Interviewer: The site on this target, an ABM domain-containing protein, mixes oily side chains with charged ones across helices, strands and a loop. A binder has to cover the first kind without stripping water from the second and offering nothing in return. Ours is a nanobody of 122 residues.

The target sequence is: MAVKAYLEITMQIPAENRKAAAKVYSDYRKPFLETIPGAESKALLVRDEDVQVLHGFDSIEHAEDYLKSEMFTKHVFPCLKPTWTADPEVRIFSVVG

The starting design is: EVQLVESGGGLVQPGGSLRLSCAASGFWILTNIASWVRQAPGKGLEWIGRILLADDTKYNPSLESLVTISRDNSKNTLYLQMNSLRAEDTATYYCARSREGREDNIGRWDYWGQGTTVTVSS

Structure prediction before any mutation:
């Protein structure tokens, strides 16, 4: 399936917490791609200022459903929360072209 | 257009409870920082709390025992439950949106409702 929506979750994660955050990403990457409806891709993006998980979905609706899912609400979010210093930024984009 | 419409205010006796609603349009509460603030007559704005992803809540410590913030994503509506109300809780209550910044920095909120007035009268 082609990616038609991107979900960006951007977090302020200090250097000392980045290994822990990367482990959460690594632990849930395969389960995300295999079990979350509409999941097409997942990448961990890093720069000095912040960290972003970039999720590709086949629709905006599936991206929104993921944010309500047990995987995200009971596992991914609680495991990532101790690693950041500010509330995450969440954006959903439609792919146009 | 972004809109926030508060409702549910009114006159309540001391010790009473009230639930306020904030209906949002033009954006999704799910993907934003959604907050409640209040302003007592002749006073400044007071942050009550906010709700985030995974229903993660944070409250003003002075109000934490008196309030609960929740939301209904299917109705795109934010709620504020208030209990054991006192005369000092008389205020106009606003819901607000921010996409970034500190949750307790009221000056950084980019959209506000018109407010709903709660009067606690003995």
């Amino acid at each position: 399936m082609a990616v038609k929506a991107y979900l960006e979750i951007t977090m302020q994660i200090p250097a000392e917490n980045r290994k822990a955050a990367a482990k959460v990403y690594s632990d849930y990457r395969k389960p995300f791609l295999e079990t979350i409806p509409g999941a097409e891709s997942k990448a961990l993006l890093v720069r000095d200022e912040d960290v972003q998980v970039l999720h590709g979905f086949d629709s905006i609706e599936h991206a929104e459903d993921y944010l309500k899912s047990e995987m995200f609400t009971k596992h991914v979010f609680p495991c990532l929360k101790p690693t950041w210093t500010a509330d995450p930024e969440v954006r959903i984009f439609s792919v146009v072209g | 257009e972004v809109q926030l419409v508060e409702s549910g205010g009114g006159l309540v006796q001391p010790g009473g409870s009230l639930r306020l609603s904030c209906a949002a349009s033009g954006f999704w509460i799910l993907t934003n920082i959604a907050s409640w603030v209040r302003q007592a007559p002749g006073k400044g704005l007071e942050w009550i709390g906010r709700i985030l992803l995974a229903d993660d809540t944070k409250y003003n410590p002075s109000l934490e025992s008196l309030v609960t913030i929740s939301r209904d994503n299917s109705k795109n509506t934010l709620y504020l439950q208030m209990n054991s109300l006192r005369a000092e809780d008389t205020a106009t209550y606003y819901c607000a949106r921010s996409r970034e910044g500190r949750e307790d920095n009221i000056g950084r909120w980019d959209y506000w409702g018109q407010g709903t007035t709660v009067t606690v009268s003995s």

What are we working from?

Designer: Every structure and outcome here is predicted, not measured. The start has no reliably modelled position on the target. Each round makes one or more swaps in the running best and is compared with it. Numbering is sequential along each chain, not an antibody scheme.

Interviewer: The first swap is E100G, in the binder's CDR3 loop. What happens?

Designer: Predicted affinity rises, and this becomes the running best. The binder now has a credible placement, with G100 just brushing the target's D87 and P88. Removing a negative charge near the acidic D87 plausibly helps, though there are no dependable earlier contacts to compare.

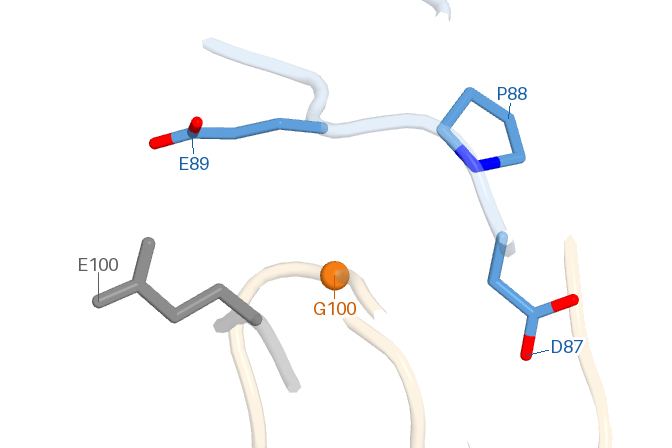
E100G beside target D87, P88 and E89, with the old side chain gray, the new one orange and target residues blue. Each close-up shows one of several predicted models, with close polar atoms joined by dashes; only those that persist from model to model count as bonds in the text.

Interviewer: What about E103S/W109M, both in CDR3?

Designer: Computed binding goes up sharply, and both swaps are kept. The binder's E103 holds a negative charge close to the target's D87, whereas S103 hydrogen-bonds to it. Binder R99 also gains a hydrogen bond to the backbone of target V90. Neither residue at 109 makes a lasting contact, so relief of repulsion at 103 is the likelier cause, but the round doesn't separate them.

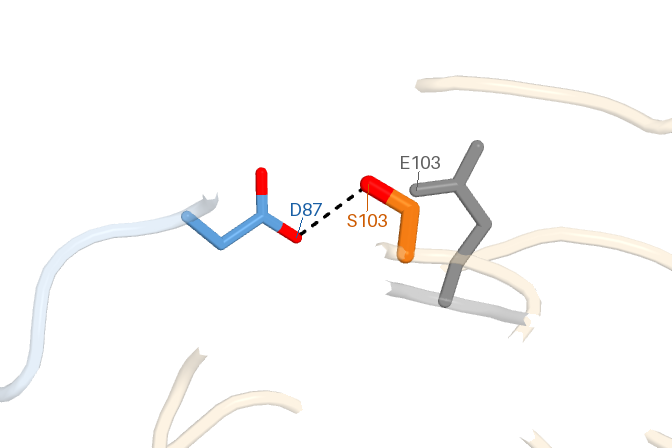
E103S beside target D87.

Interviewer: And T31V/D56Q, in CDR1 and CDR2?

Designer: Predicted affinity falls steeply, so the pair is dropped. In the running best, T31 rests against the target's V90 and I92, while D56 lies against target F77 and K81 and forms a salt bridge with that lysine. The variant can't be placed with confidence. Neutral glutamine can't form that bridge, which is a possible reason, but either swap could contribute.

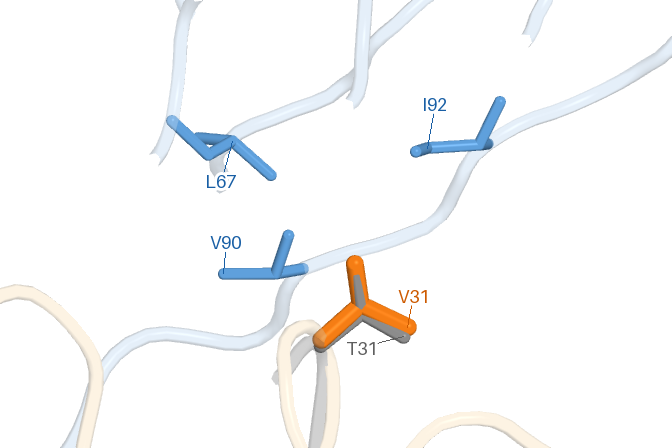
T31V with target L67, V90 and I92.

Interviewer: How does W28K, in CDR1, fare?

Designer: It raises predicted affinity and joins the running best. The tryptophan hydrogen-bonds to E64 on a target helix, and the lysine makes a salt bridge there instead. A full positive charge probably suits that carboxylate better than a neutral ring does. The gain comes even though binder L52 loses contact with target D87.

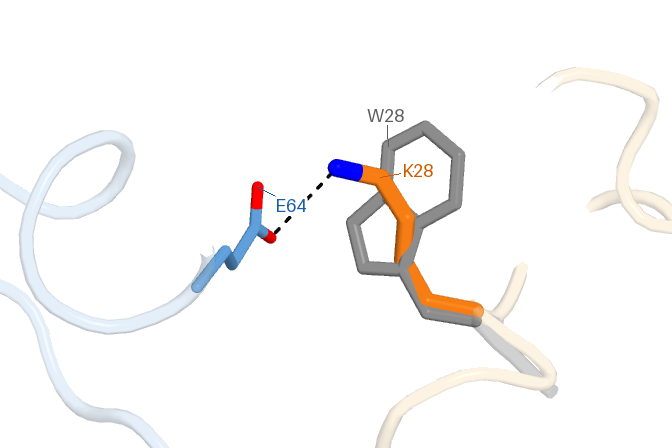
W28K beside target E64.

Interviewer: Back in CDR3, what does R99V/G100H do?

Designer: Computed binding goes down, and neither swap stays. R99 lies along the target's E89 and bonds to its V90 backbone, despite sitting near the positive target R91. V99 has no consistent contact. H100 now leans on E89, and binder L52 returns to target D87, but these apparently don't compensate. The cost could come from losing arginine, losing glycine or both.

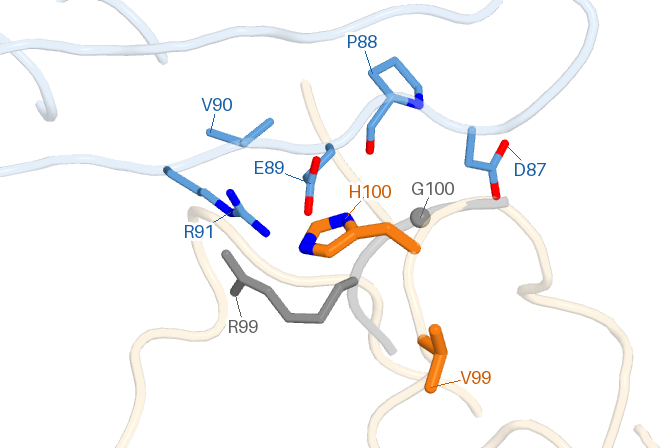
R99V/G100H with target D87, P88, E89, V90 and R91.

Interviewer: What about T31I on its own, in CDR1?

Designer: Predicted affinity is about unchanged, so T31 stays. Both side chains sit against the target's strand residues V90 and I92. Both branch at the beta carbon, and the result suggests that threonine's hydroxyl isn't needed here.

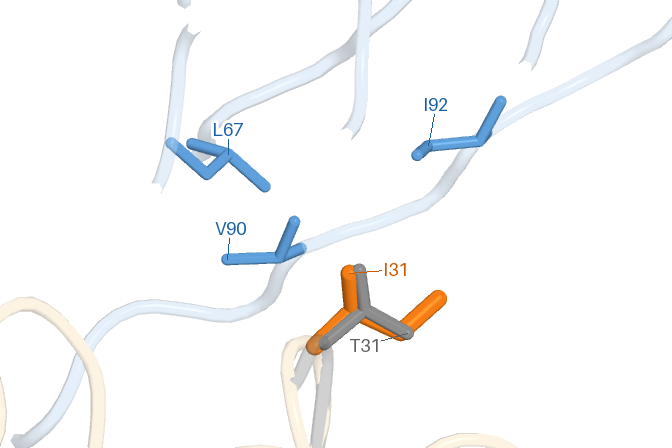
T31I with target L67, V90 and I92.

Interviewer: And K28R, in the same loop?

Designer: Computed binding holds level, and the running best keeps lysine. Arginine forms the same salt bridge with target E64, while binder L52 regains contact with target D87. The charge seems to matter more than the group carrying it.

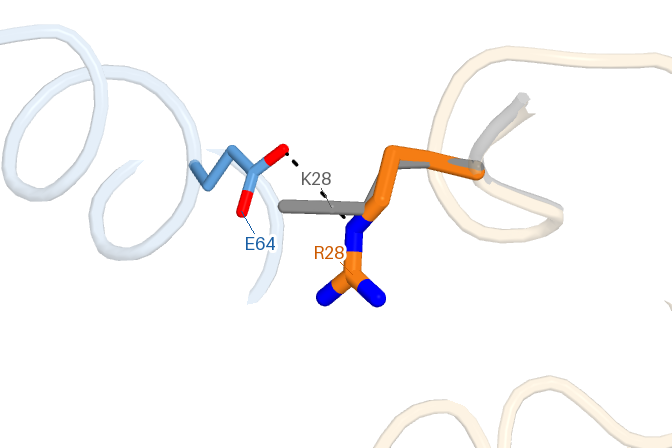
K28R beside target E64.

Interviewer: What comes of R50H, in CDR2?

Designer: Predicted affinity falls, so R50 remains. Its salt bridge with target D87 gives way to a glancing touch from histidine, which is shorter and mostly neutral. Binder K58 picks up a bridge to D87, and binder L52 shifts from target F77 to D87. That arrangement appears to be an incomplete substitute for the arginine.

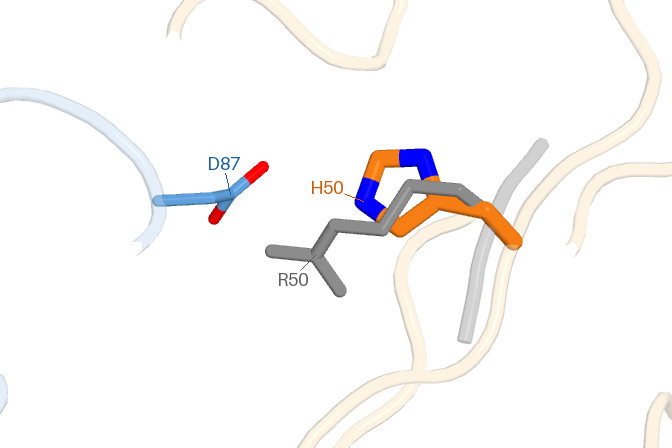
R50H beside target D87.

Interviewer: How about R102Q, in CDR3?

Designer: There is no real change in computed binding, and the swap isn't kept. Arginine only grazes the target's A86, while glutamine hydrogen-bonds to the backbone of target T85. That bond may simply replace one to water, leaving little net gain.

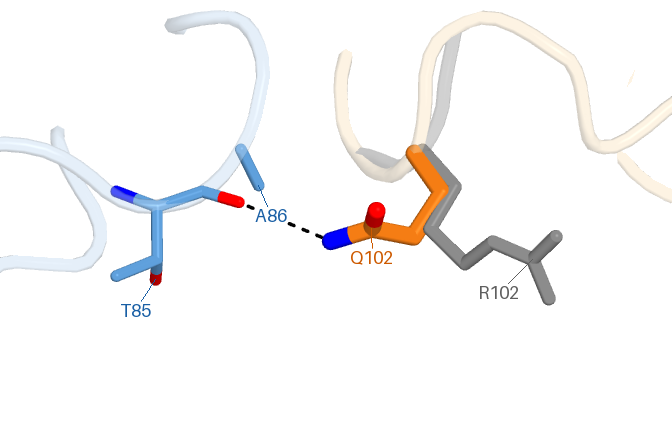
R102Q with target T85 and A86.

Interviewer: What happens with A54D/R99N, across CDR2 and CDR3?

Designer: Computed binding goes far down, and both are discarded. D54 keeps alanine's contacts with target T73 and F77 and adds a salt bridge to target K81. N99 keeps the bond to the target's V90 backbone but leaves its E89 and R91. Binder G100 gains a backbone bond with target P88, while binder D56 slips off F77. These contacts don't readily explain so large a loss. One possibility is the cost of crowding a carboxylate against an aromatic ring, near the already negative D56.

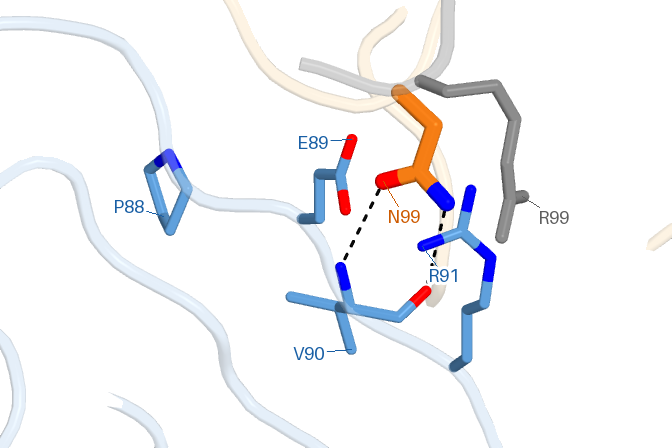
R99N with target P88, E89, V90 and R91.

Interviewer: And R102I, in CDR3?

Designer: Predicted affinity stays about where it is, and R102 is retained. Isoleucine skims the target's T85 and A86, much as arginine skims A86. With charged, polar and oily residues faring alike, this position looks peripheral.

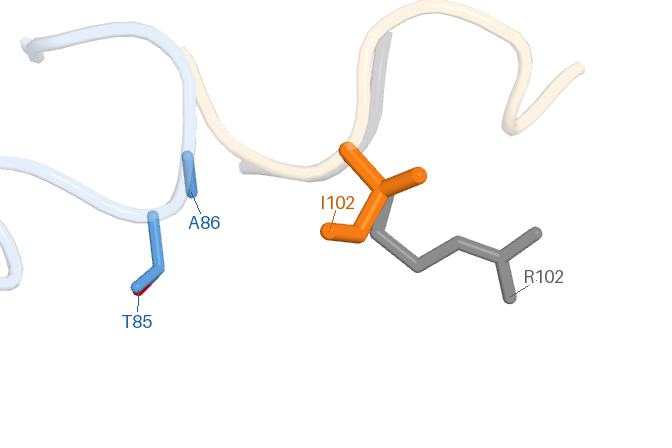
R102I with target T85 and A86.

Interviewer: What does T31I/A54V give, in CDR1 and CDR2?

Designer: A fall in predicted affinity, so the running best stands. I31 keeps threonine's contacts with target V90 and I92, and V54 reaches target F72 as well as T73 and F77. Binder L52 gains the target's D87 and P88, but binder L30 loses target L67. Since T31I alone is neutral, valine is the likely cause, perhaps because its extra bulk nudges the binder off the helix.

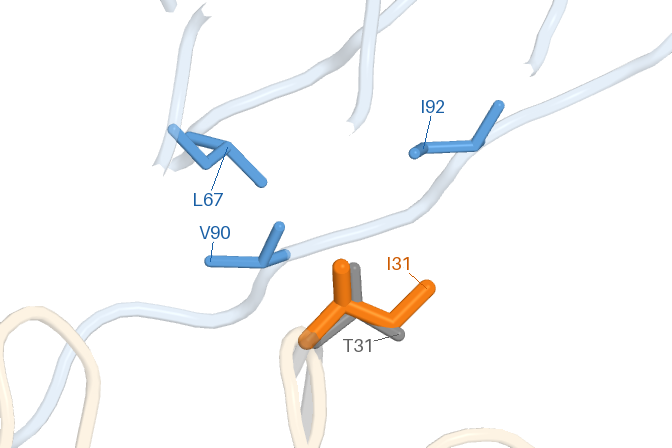
T31I with target L67, V90 and I92.

Interviewer: What about D56G, in CDR2?

Designer: Computed binding drops a long way, and D56 stays. Glycine removes the side chain that lies against target F77 and pairs with target K81, and the binder no longer has a trustworthy placement. This single swap shows the importance of D56 and fits the earlier loss with T31V/D56Q, although glycine may also loosen the loop.

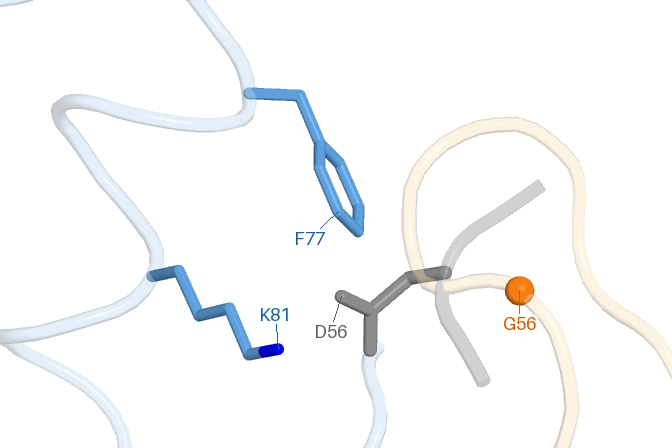
D56G with target F77 and K81.

Interviewer: How does G101N, in CDR3, turn out?

Designer: It lowers predicted affinity and is left out. G101 makes a backbone-to-backbone hydrogen bond with target D87. Asparagine instead presses against the target's A86, D87 and E89, and binder R99 loses both its bond to target V90 and its closeness to target R91. I infer that a side chain here hinders the close approach of the backbones.

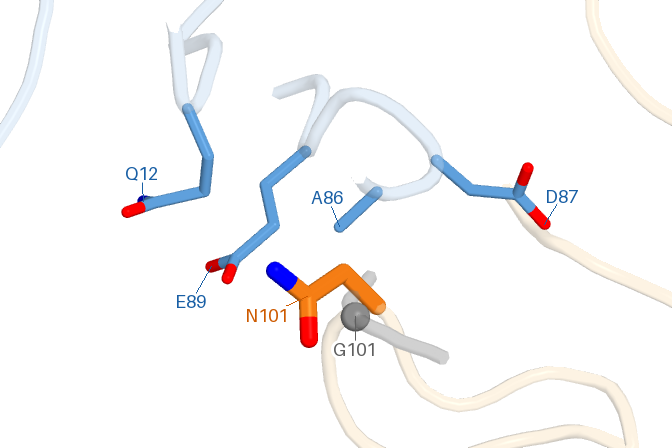
G101N with target Q12, A86, D87 and E89.

Interviewer: And R99T/G101S, in that loop too?

Designer: Down goes computed binding, so neither is carried forward. T99 holds none of arginine's contacts with the target strand. S101 only lightly meets target A86, D87 and E89, without glycine's backbone bond. This fits a preference for glycine at 101, though the two effects aren't separated.

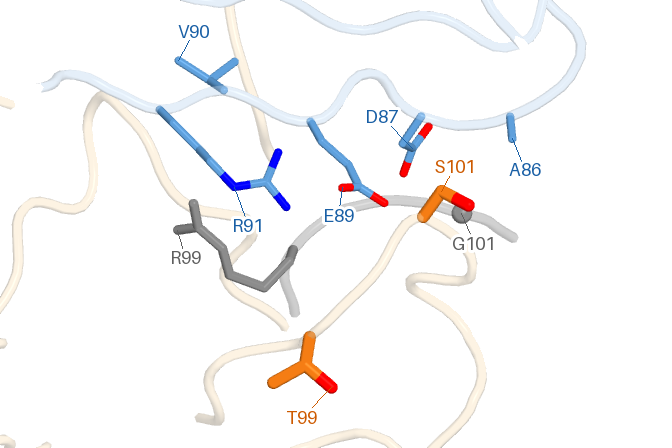
R99T/G101S with target A86, D87, E89, V90 and R91.

Interviewer: What does T31I/L52A give, in CDR1 and CDR2?

Designer: Predicted affinity rises, making this the running best. I31 covers target V90 and I92 as threonine does. A52 gives up leucine's contact with target F77 and has no steady partner, but its neighbour L53 gains the target's I9 and P88. Binder R99 loses its bond to the V90 backbone, so that bond appears dispensable. T31I alone is neutral, which points to L52A or the combination. The smaller residue may let L53 settle deeper.

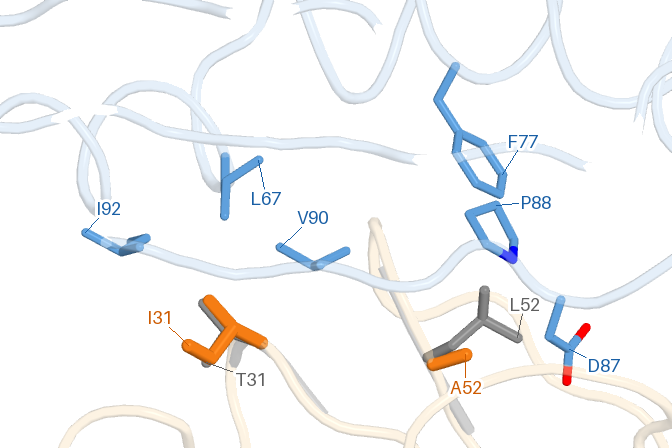
T31I/L52A with target L67, F77, D87, P88, V90 and I92.

Interviewer: How about K28R/R50T, in the same two loops?

Designer: Computed binding goes down heavily, and the pair is rejected. R28 preserves the salt bridge to target E64, though not lysine's snug fit against it. T50 loses the bridge to target D87. Binder K58 steps in, but binder D56 now sits close to D87, negative against negative. The binder's L30 and L53 also lose target L67 and I9, respectively. Given the earlier single swaps, losing R50 is the likelier cause.

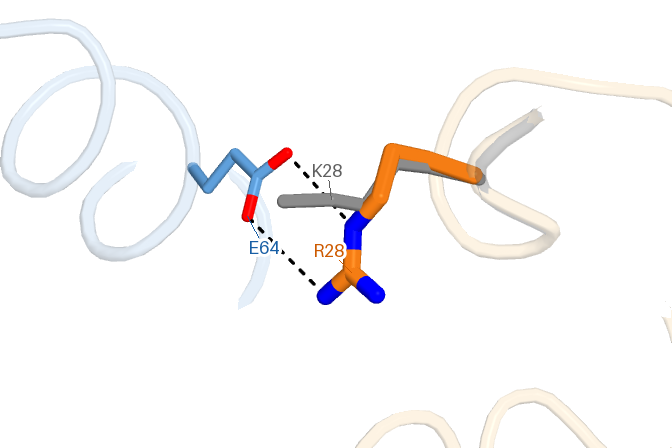
K28R beside target E64.

Interviewer: And A54F/R99Y, in CDR2 and CDR3?

Designer: Predicted affinity falls greatly, leaving the running best as it is. A54 nestles against the target's F72, T73 and F77, while R99 merely sits near target R91. The variant has no dependable placement, so its contacts can't be read. A ring may not fit where alanine's methyl does, but tyrosine could share the blame.

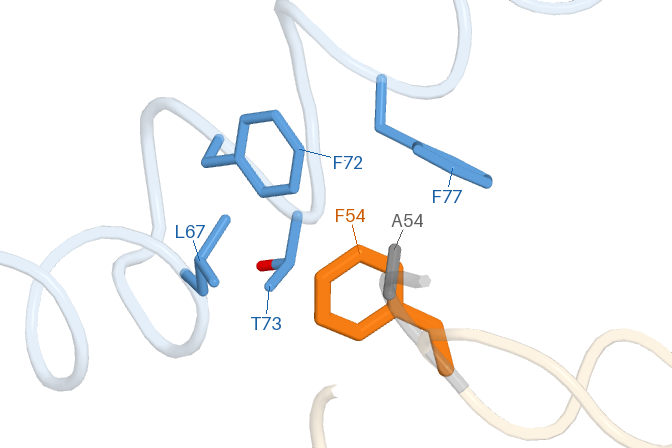
A54F with target L67, F72, T73 and F77.

Interviewer: Which design ranks highest overall?

Designer: The one carrying W28K/T31I/L52A/E100G/E103S/W109M. Its computed binding is far above the start's, and its interface is modelled with confidence.

Its sequence is: EVQLVESGGGLVQPGGSLRLSCAASGFKILINIASWVRQAPGKGLEWIGRIALADDTKYNPSLESLVTISRDNSKNTLYLQMNSLRAEDTATYYCARSRGGRSDNIGRMDYWGQGTTVTVSS

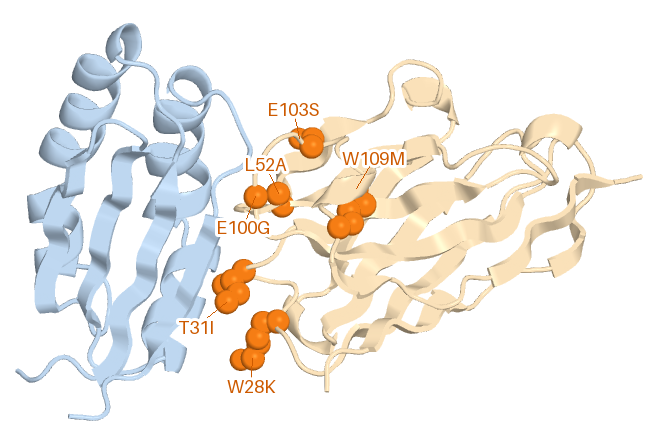
The whole final complex, with the target pale blue, the binder pale orange and side chains that differ from the start as orange spheres.

Interviewer: So what does this target want from a binder?

Designer: The predictions favor an oily centre with matched charges around it. Binder L53 meets the target's I9, L67, F72, F77, P88 and V90, flanked by small alanines at 52 and 54. In CDR1, L30 lies along the target's E64, L67 and K68, and I31 covers its V90 and I92, where threonine also serves.

Around that centre, they favor lysine or arginine at 28 for target E64, and aspartate at 56 for target K81. The target's D87 is a hub, taking a salt bridge from binder R50, a hydrogen bond from S103, a backbone bond from G101 and cover from I33. Binder position 102 is tolerant. Every variant replacing R99 has lower predicted affinity, but each carries another swap, so its role is unsettled.

The predictions argue against acidic residues at binder positions 100 and 103, anything larger than alanine at 54, a side chain at 101, and giving up R50 or D56.